# Redesigning a nanobody against plastocyanin

A binder for this site on plastocyanin from Isosphaeraceae has to grip a surface, mostly β-strand, where lysines, an arginine and acidic residues mix with valines and small uncharged side chains. Covering a charge costs it its water, so the binder needs to offer something in return.

Target sequence: MKYLFLFPAACVLILVGSPRGSAAEQNGDNPSETKAITVTAKSLSFDPKKLEVHVGDTVVWTNQARTKHTATSDDEGKTFDTNEIAPGKSSKSVKFEREGEFRYHCKVHGKTMSGTIVVKARAK

Starting nanobody: QVQLQESGGGLVQAGGSLRLSCAASGSITDDYSMTWYRQAPGKQREWVATMFGDGETFYASSVEGRFTLSRDNAKNTVYLQMNSLKPEDTAVYYCNLFDGGDDYWGQGTQVTVSS

Predicted starting complex, target first:
């Protein structure tokens, strides 16, 4: 016998059933519903570094680092620029309205702190 | 200091196939992306497909199912296999390598699909 005891699932006590209007997470009625997605800005990185979204989705950057950041598209911000995001704060929402590959970086830390948003068409 | 060389463009009839190559010379990291764009006369450049260094690929909806990215790491080359070509695929195709915050561009290769 390779196992002499079993641990039951230990997450029983965490009823983080925060009732933040739990119906708001149900998407059964609107098959074309767009989503809001968060990217985390860390000390010198974006997490996730590459993010797939669909046309019409929005993205918000949340800064968990101790320094200011931006998420600025690599066309000198012409496609999007969050401007400065203070430590502990979130950016404005950025909406993506066409398919593409949109590279971006932090203007404060240069292009070595970079990410990519891949925007795909919605499935039929 | 990366240099890119595209090849494989040409004239083909609708329904035909071509394979484009983008060969990179120089040092690249494992955290790169290689992207094909295309630009038809009088139109803005449009995204076609992207391969990341971990091998993950993404395609524009207009080409998904018809175009396939692959690579040969021994040759530092990414390929775009283009099947079931349509006249609207006619464009100059550019490869782009993004690595370590730097962009590198090839010269472009013409693809012409006749009806």
């Amino acid at each position: 016998m390779k196992y002499l005891f079993l641990f039951p699932a230990a997450c029983v006590l965490i009823l983080v059933g925060s009732p933040r209007g739990s119906a708001a997470e149900q998407n059964g009625d609107n098959p074309s519903e767009t989503k809001a997605i968060t990217v985390t800005a860390k000390s010198l990185s974006f997490d996730p570094k590459k993010l797939e979204v669909h046309v019409g989705d929005t993205v918000v950057w949340t800064n968990q680092a101790r320094t200011k950041h931006t998420a600025t598209s690599d066309d000198e911000g012409k496609t999007f620029d969050t401007n400065e995001i203070a430590p502990g704060k979130s950016s404005k929402s950025v909406k993506f309205e066409r398919e593409g590959e949109f590279r971006y970086h932090c203007k404060v830390h240069g292009k070595t702190m970079s990410g990519t948003i891949v925007v795909k068409a919605r499935a039929k | 200091q990366v240099q890119l060389q595209e090849s494989g463009g040409g004239l083909v009839q609708a329904g035909g196939s071509l394979r484009l190559s983008c060969a990179a010379s120089g040092s690249i990291t494992d955290d790169y992306s290689m992207t094909w764009y295309r630009q038809a006369p009088g139109k803005q450049r449009e995204w076609v497909a992207t391969m990341f260094g971990d091998g993950e690929t993404f395609y524009a909806s207009s080409v998904e199912g018809r175009f396939t990215l692959s690579r040969d790491n021994a040759k530092n080359t990414v390929y775009l296999q283009m099947n079931s070509l349509k006249p609207e695929d006619t464009a100059v195709y550019y490869c782009n390598l993004f690595d370590g915050g730097d962009d590198y561009w090839g010269q472009g290769t013409q693809v012409t699909v006749s009806s």

All structures and outcomes here are predictions, with no binding experiment behind them. Numbering runs sequentially along each chain rather than by an antibody scheme.

At the start, binder F52 lies against target K50, T116 and V118, and binder W47 and F58 also reach that valine. Binder D31 pairs with target K49, binder D54 and E56 with target K50, and binder D103 with target R103. Each round modifies the incumbent, the best design so far.

## Round 1: F98W and G100D

With F98W and G100D in CDR3, predicted affinity rises, and this design becomes the incumbent. Binder W98 rests on target R103 as the phenylalanine did, while D100 grazes target T112 where glycine had no stable contact. The pose shifts: binder T50 now packs against and hydrogen-bonds to target E101, and binder D31 loses its salt bridge to target K49. A broader ring may suit arginine's flat guanidinium group, but neither replacement is tested alone.

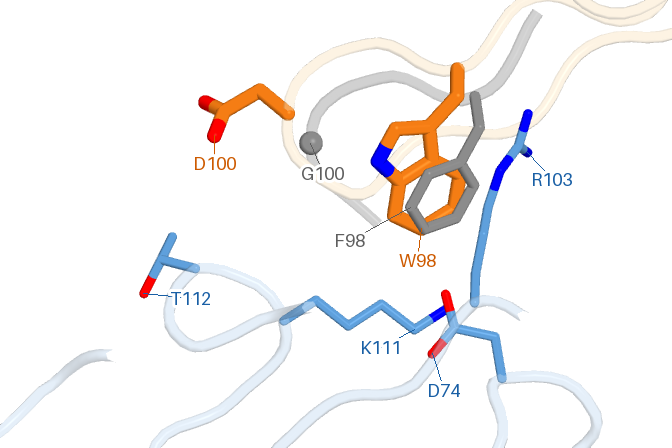
F98W and G100D, with the old binder laid onto the new pose, old side chains in gray, new ones in orange, and target D74, R103, K111 and T112 in blue. Each close-up shows one of several predicted models, with close polar atoms joined by dashes; the text goes by what most predictions agree on, which may be fewer bonds.

## Round 2: F52V and E56D

F52V and E56D in CDR2 make predicted affinity fall sharply. The variant has no reliable pose, so only the old contacts offer clues. Valine probably cannot span target K50, T116 and V118 as binder F52 does, and the shorter acid at 56 may struggle to reach that lysine.

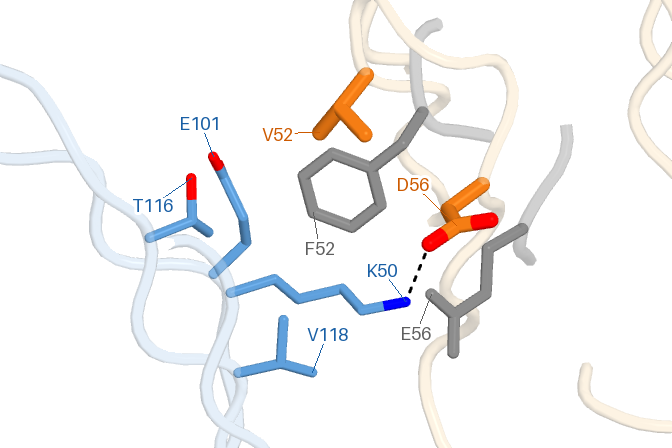
F52V and E56D beside target K50, E101, T116 and V118.

## Round 3: F52E and W98Y

Pairing F52E with W98Y, the modelled interface deteriorates badly, and no convincing placement emerges. Glutamate brings a charge to the largely nonpolar contact that binder F52 makes around target V118. Tyrosine also offers target R103 less ring surface than tryptophan, so both replacements could contribute.

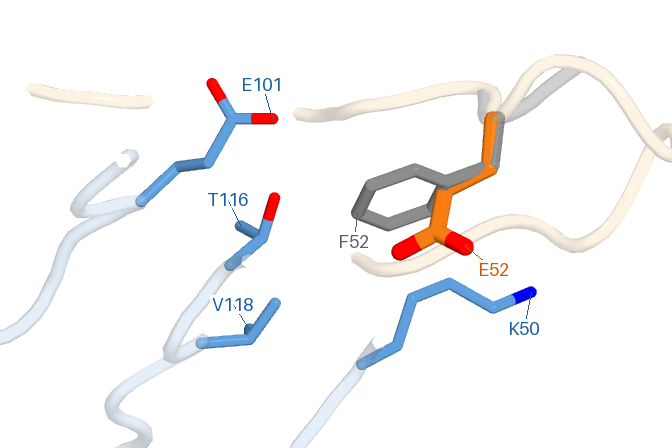
F52E, laid onto the incumbent's pose, with target K50, E101, T116 and V118.

## Round 4: F52L and F58Y

The replacements F52L and F58Y bring a large fall in predicted affinity, leaving the pose uncertain. In the incumbent both rings touch target V118, and binder F58 also lies on target E52. Leucine keeps position 52 hydrophobic, so shape may matter there too, although the hydroxyl added at 58 could be responsible.

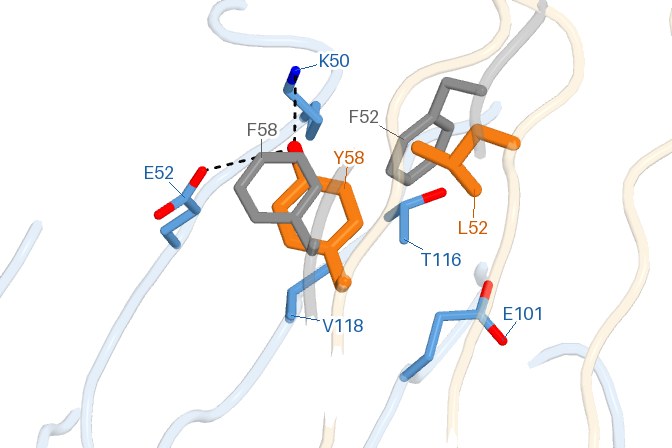
F52L and F58Y near target K50, E52, T116 and V118.

## Round 5: T50V and F52V

When T50V accompanies F52V, the modelled interface deteriorates severely. Valine resembles threonine in size but lacks the hydroxyl that binder T50 can offer target E101, and position 52 again loses its ring. With no dependable model of the complex, either loss is a plausible cause.

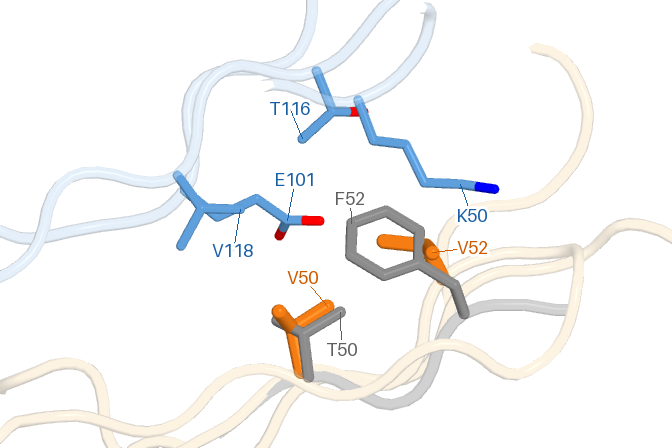
T50V and F52V with target K50, E101, T116 and V118.

## Round 6: F58P and Y59W

F58P and Y59W leave predicted affinity about level, and the incumbent stays. In a shifted pose, binder P58 keeps the contact with target V118 but gives up target E52. Binder W59 only brushes target E99 and K120, as the tyrosine did. An aromatic ring at 58 therefore seems dispensable, at least in this pairing.

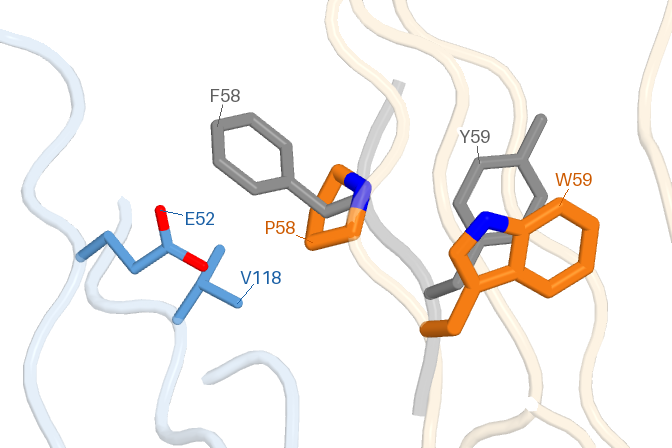
F58P and Y59W beside target E52 and V118.

## Round 7: F52L and D54W

With F52L and D54W, predicted affinity falls steeply, and the nanobody cannot be placed with confidence. Tryptophan removes the charge that pairs binder D54 with target K50, while leucine replaces the ring lying against that same lysine. The two changes may compound each other.

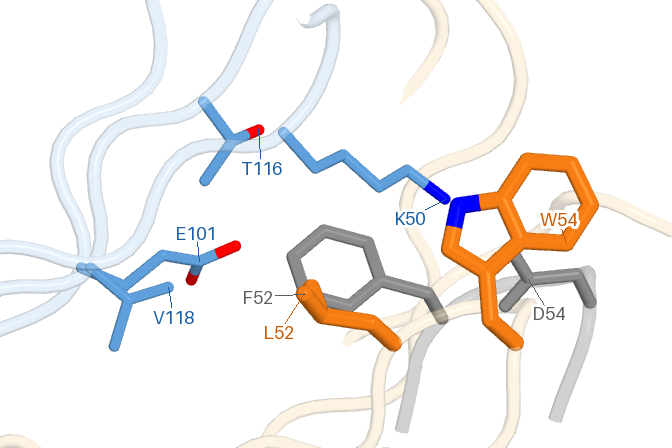
F52L and D54W near target K50, E101, T116 and V118.

## Round 8: F52K and F58Y

F52K together with F58Y makes the modelled interface deteriorate markedly. No trustworthy pose results, but a lysine at binder position 52 would trade a flat hydrophobic face for a positive charge near target K50. The effect of tyrosine at 58 cannot be separated from this.

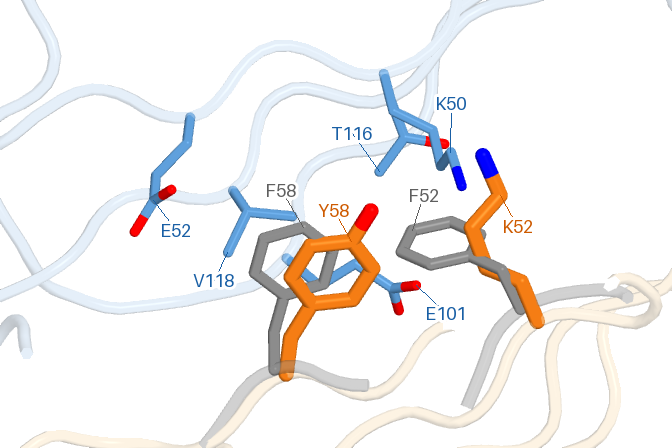
F52K and F58Y, laid onto the incumbent's pose, with target K50, E52, T116 and V118.

## Round 9: T50R and F58Y

For T50R and F58Y, predicted affinity falls far below the incumbent's, and the pose is unresolved. Arginine might look a natural partner for target E101, but binder T50 already reaches that acid with a short side chain. A much longer one probably has too little room, though F58Y again confounds the reading.

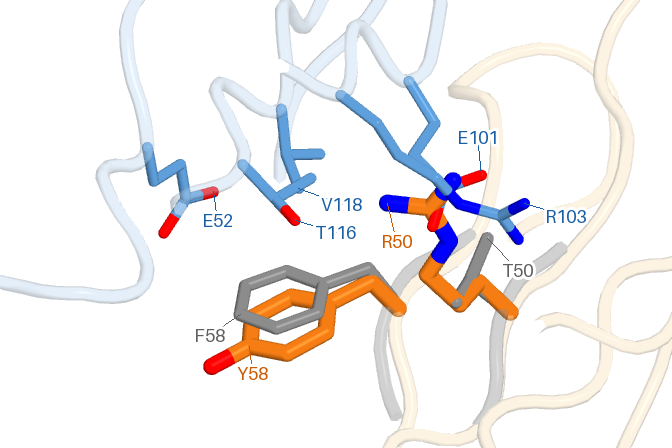
T50R and F58Y, superimposed on the incumbent's pose, with target E52, E101, R103 and V118.

## Round 10: T50H and W98Q

Introducing T50H and W98Q causes a large deterioration of the modelled interface, with no settled binding mode. Histidine can form hydrogen bonds, but perhaps not at the distance and angle that threonine presents to target E101. Glutamine meanwhile takes away the aromatic face covering target R103.

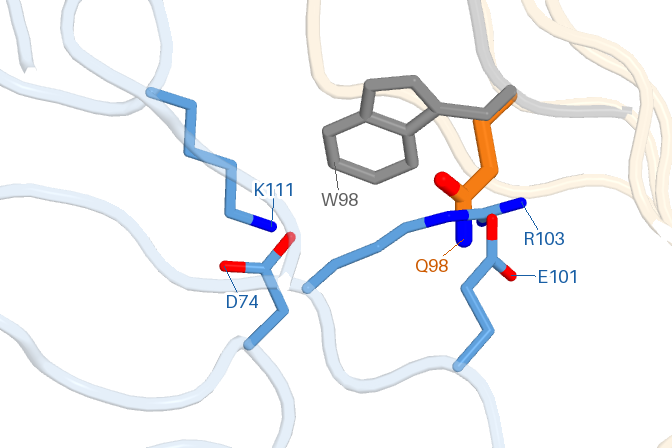
W98Q, laid onto the incumbent's pose, with target D74, E101, R103 and K111.

## Round 11: F52Q and W98K

F52Q and W98K send predicted affinity sharply down. The variant yields no reliable complex, plausibly because flexible polar chains replace packing rings in both CDR2 and CDR3. Binder K98 would also bring a like charge close to target R103.

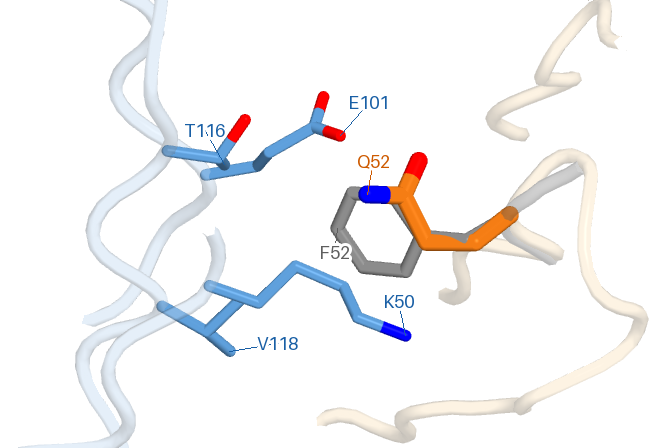
F52Q, overlaid on the incumbent's pose, with target K50, E101, T116 and V118.

## Round 12: F52Y and E56G

Under F52Y and E56G, the modelled interface deteriorates heavily and the placement becomes doubtful. Tyrosine retains the ring at binder position 52, but its hydroxyl may fit poorly against target T116 and V118. Glycine removes a salt bridge to target K50 and could loosen CDR2, so tyrosine need not be the cause.

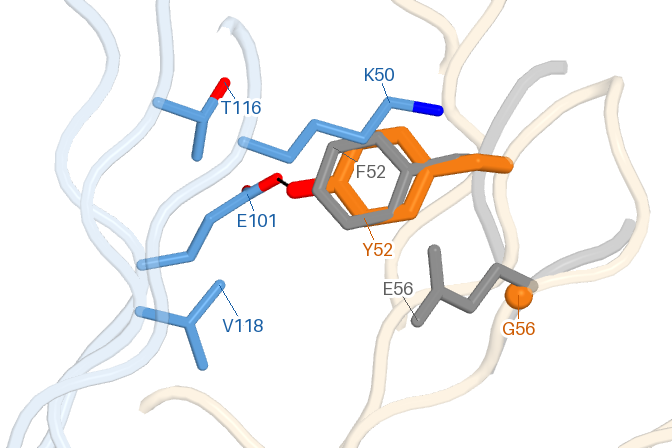
F52Y and E56G beside target K50, E101, T116 and V118.

## Round 13: T35Y and N96Y

T35Y and N96Y produce a steep fall in predicted affinity. In the incumbent, binder T35 in CDR1 hydrogen-bonds to target E101 and R103, and binder N96 in CDR3 bonds to the same arginine. Bulky tyrosines probably crowd this polar cluster, although no credible pose is available to confirm it.

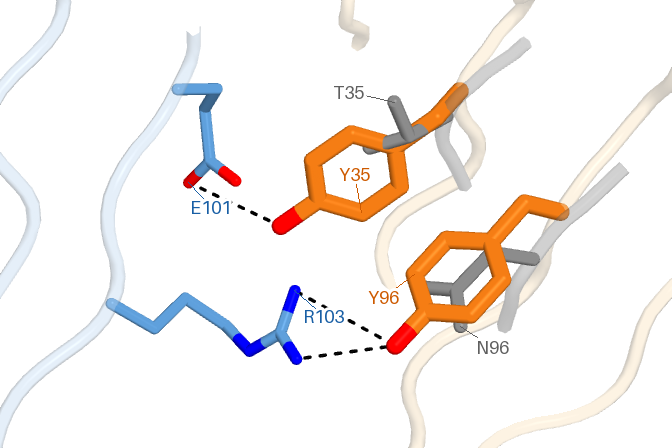
T35Y and N96Y with target E101 and R103.

## Round 14: F52G and Y59F

With F52G and Y59F, predicted affinity falls a long way, and no clear pose survives. Binder Y59 makes only glancing contact with the target, and its replacement is tolerated in round 6. The likelier cause is glycine at 52, which leaves no side chain to cover target K50, T116 and V118.

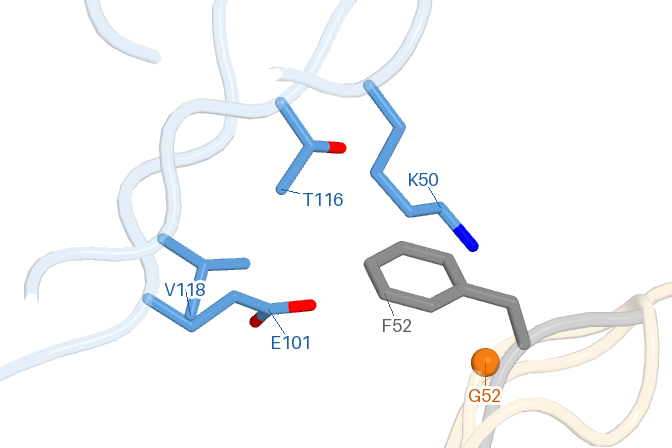
F52G near target K50, E101, T116 and V118.

## Round 15: T35Y and D54K

Combining T35Y with D54K makes the modelled interface deteriorate greatly, without a reliable placement. Tyrosine may disrupt the hydrogen bonds from binder T35 to target E101 and R103. The charge reversal at binder position 54 could also turn attraction to target K50 into repulsion.

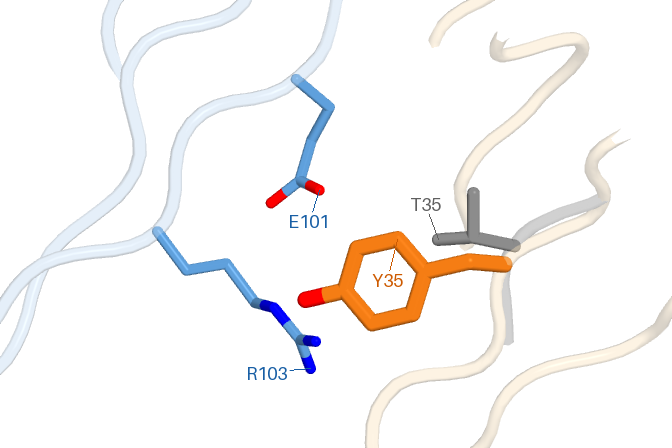
T35Y beside target E101 and R103.

## Round 16: G53D and E56K

With G53D and E56K, the modelled interface improves, and both replacements carry forward. Binder D53 forms a salt bridge with target K50 where glycine had no lasting contact, while K56 gives up the bridge that E56 made and has no steady partner. As the pose shifts, binder W98 gains packing against target T116, binder T50 stops packing against target E101, and binder E64 loses its bridge to target K120. The acid may simply be better placed at 53, though the two replacements are not separated.

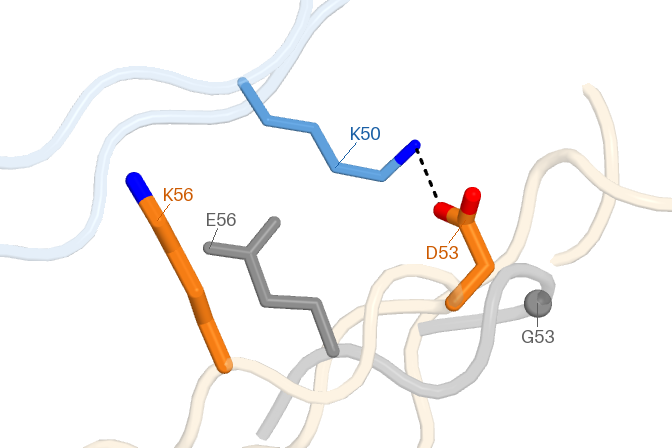
G53D and E56K with target K50.

## Round 17: T35S and D54N

T35S and D54N raise predicted affinity, giving a new incumbent. Binder S35 keeps the hydrogen bond to target E101 but not the one to R103, and binder W98 gains contact with target K49. Binder D54 has no stable contact by this stage, nor does N54. The smaller serine may let the surfaces settle together, but the contacts do not clearly explain the gain.

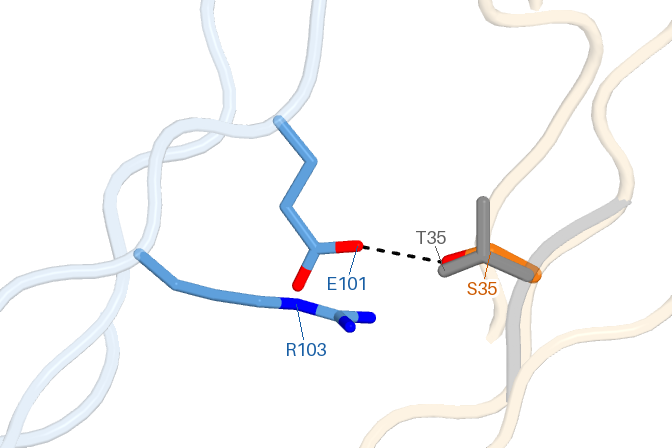
T35S near target E101 and R103.

## Round 18: D31L and Y59D

After D31L and Y59D, predicted affinity falls sharply, and the pose is no longer dependable. In the incumbent, binder D31 in CDR1 lies against target K49 and forms salt bridges with both K49 and K50, which leucine cannot do. Binder Y59 has no steady contact, so the lost acid is the likelier cause, although a new charge at 59 may also matter.

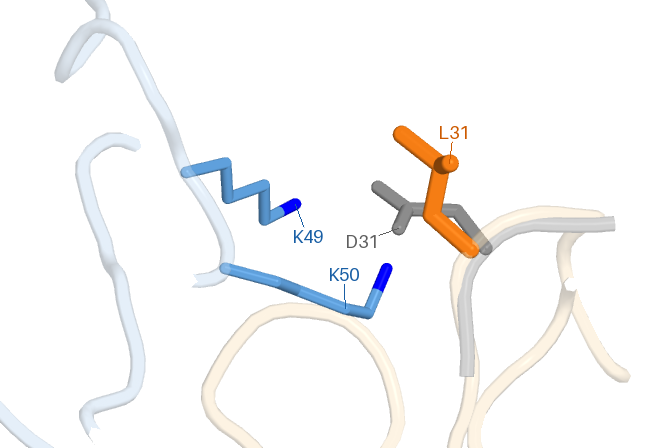
D31L, laid onto the incumbent's pose, with target K49 and K50.

## The design with T35S, G53D, D54N, E56K, F98W and G100D

The best design is the one from round 17: QVQLQESGGGLVQAGGSLRLSCAASGSITDDYSMSWYRQAPGKQREWVATMFDNGKTFYASSVEGRFTLSRDNAKNTVYLQMNSLKPEDTAVYYCNLWDDGDDYWGQGTQVTVSS

Its predicted affinity is far above that of the start, and its interface is modelled with moderate confidence. In this model binder K56 pairs with target E52, binder D100 with target K49, and binder D102 with target K111.

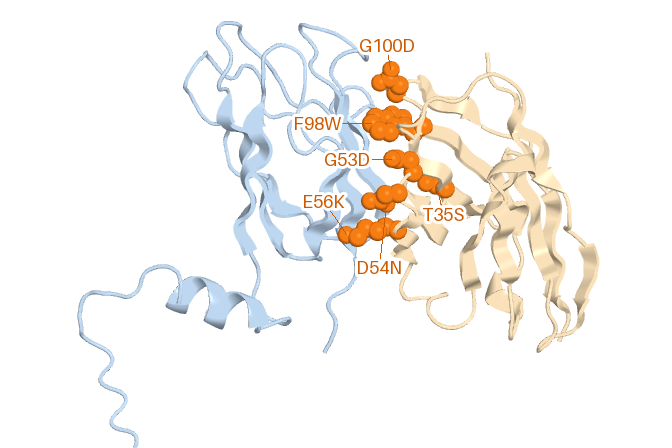
The whole final complex, with the target pale blue, the binder pale orange, and side chains that differ from the start as orange spheres.

## What this target wants from a binder

The predictions favor aromatic faces over the target's strands: binder F52 on target K50, T116 and V118, and binder W98 on target K49, R103 and S114 through T116. Binder W47, never varied, covers target E99, G100 and V118. Every replacement of F52 accompanies a large predicted loss, though always alongside a second change. Binder position 58 appears more tolerant, since proline still reaches target V118.

They also favor small hydrogen-bonding side chains, with binder S33, S35 and T50 facing target E101 and binder N96 facing target R103. Acids suit the basic residues: binder D31, D53 and D100 serve the target's K49 and K50 pair, while binder D102 and D103 meet target K111 and R103 respectively.

On this paired evidence, the predictions argue against replacing binder F52, putting bulky residues at 35, 50 or 96, swapping W98 for a flexible polar chain, or removing an acid that faces the target's lysines without supplying another nearby.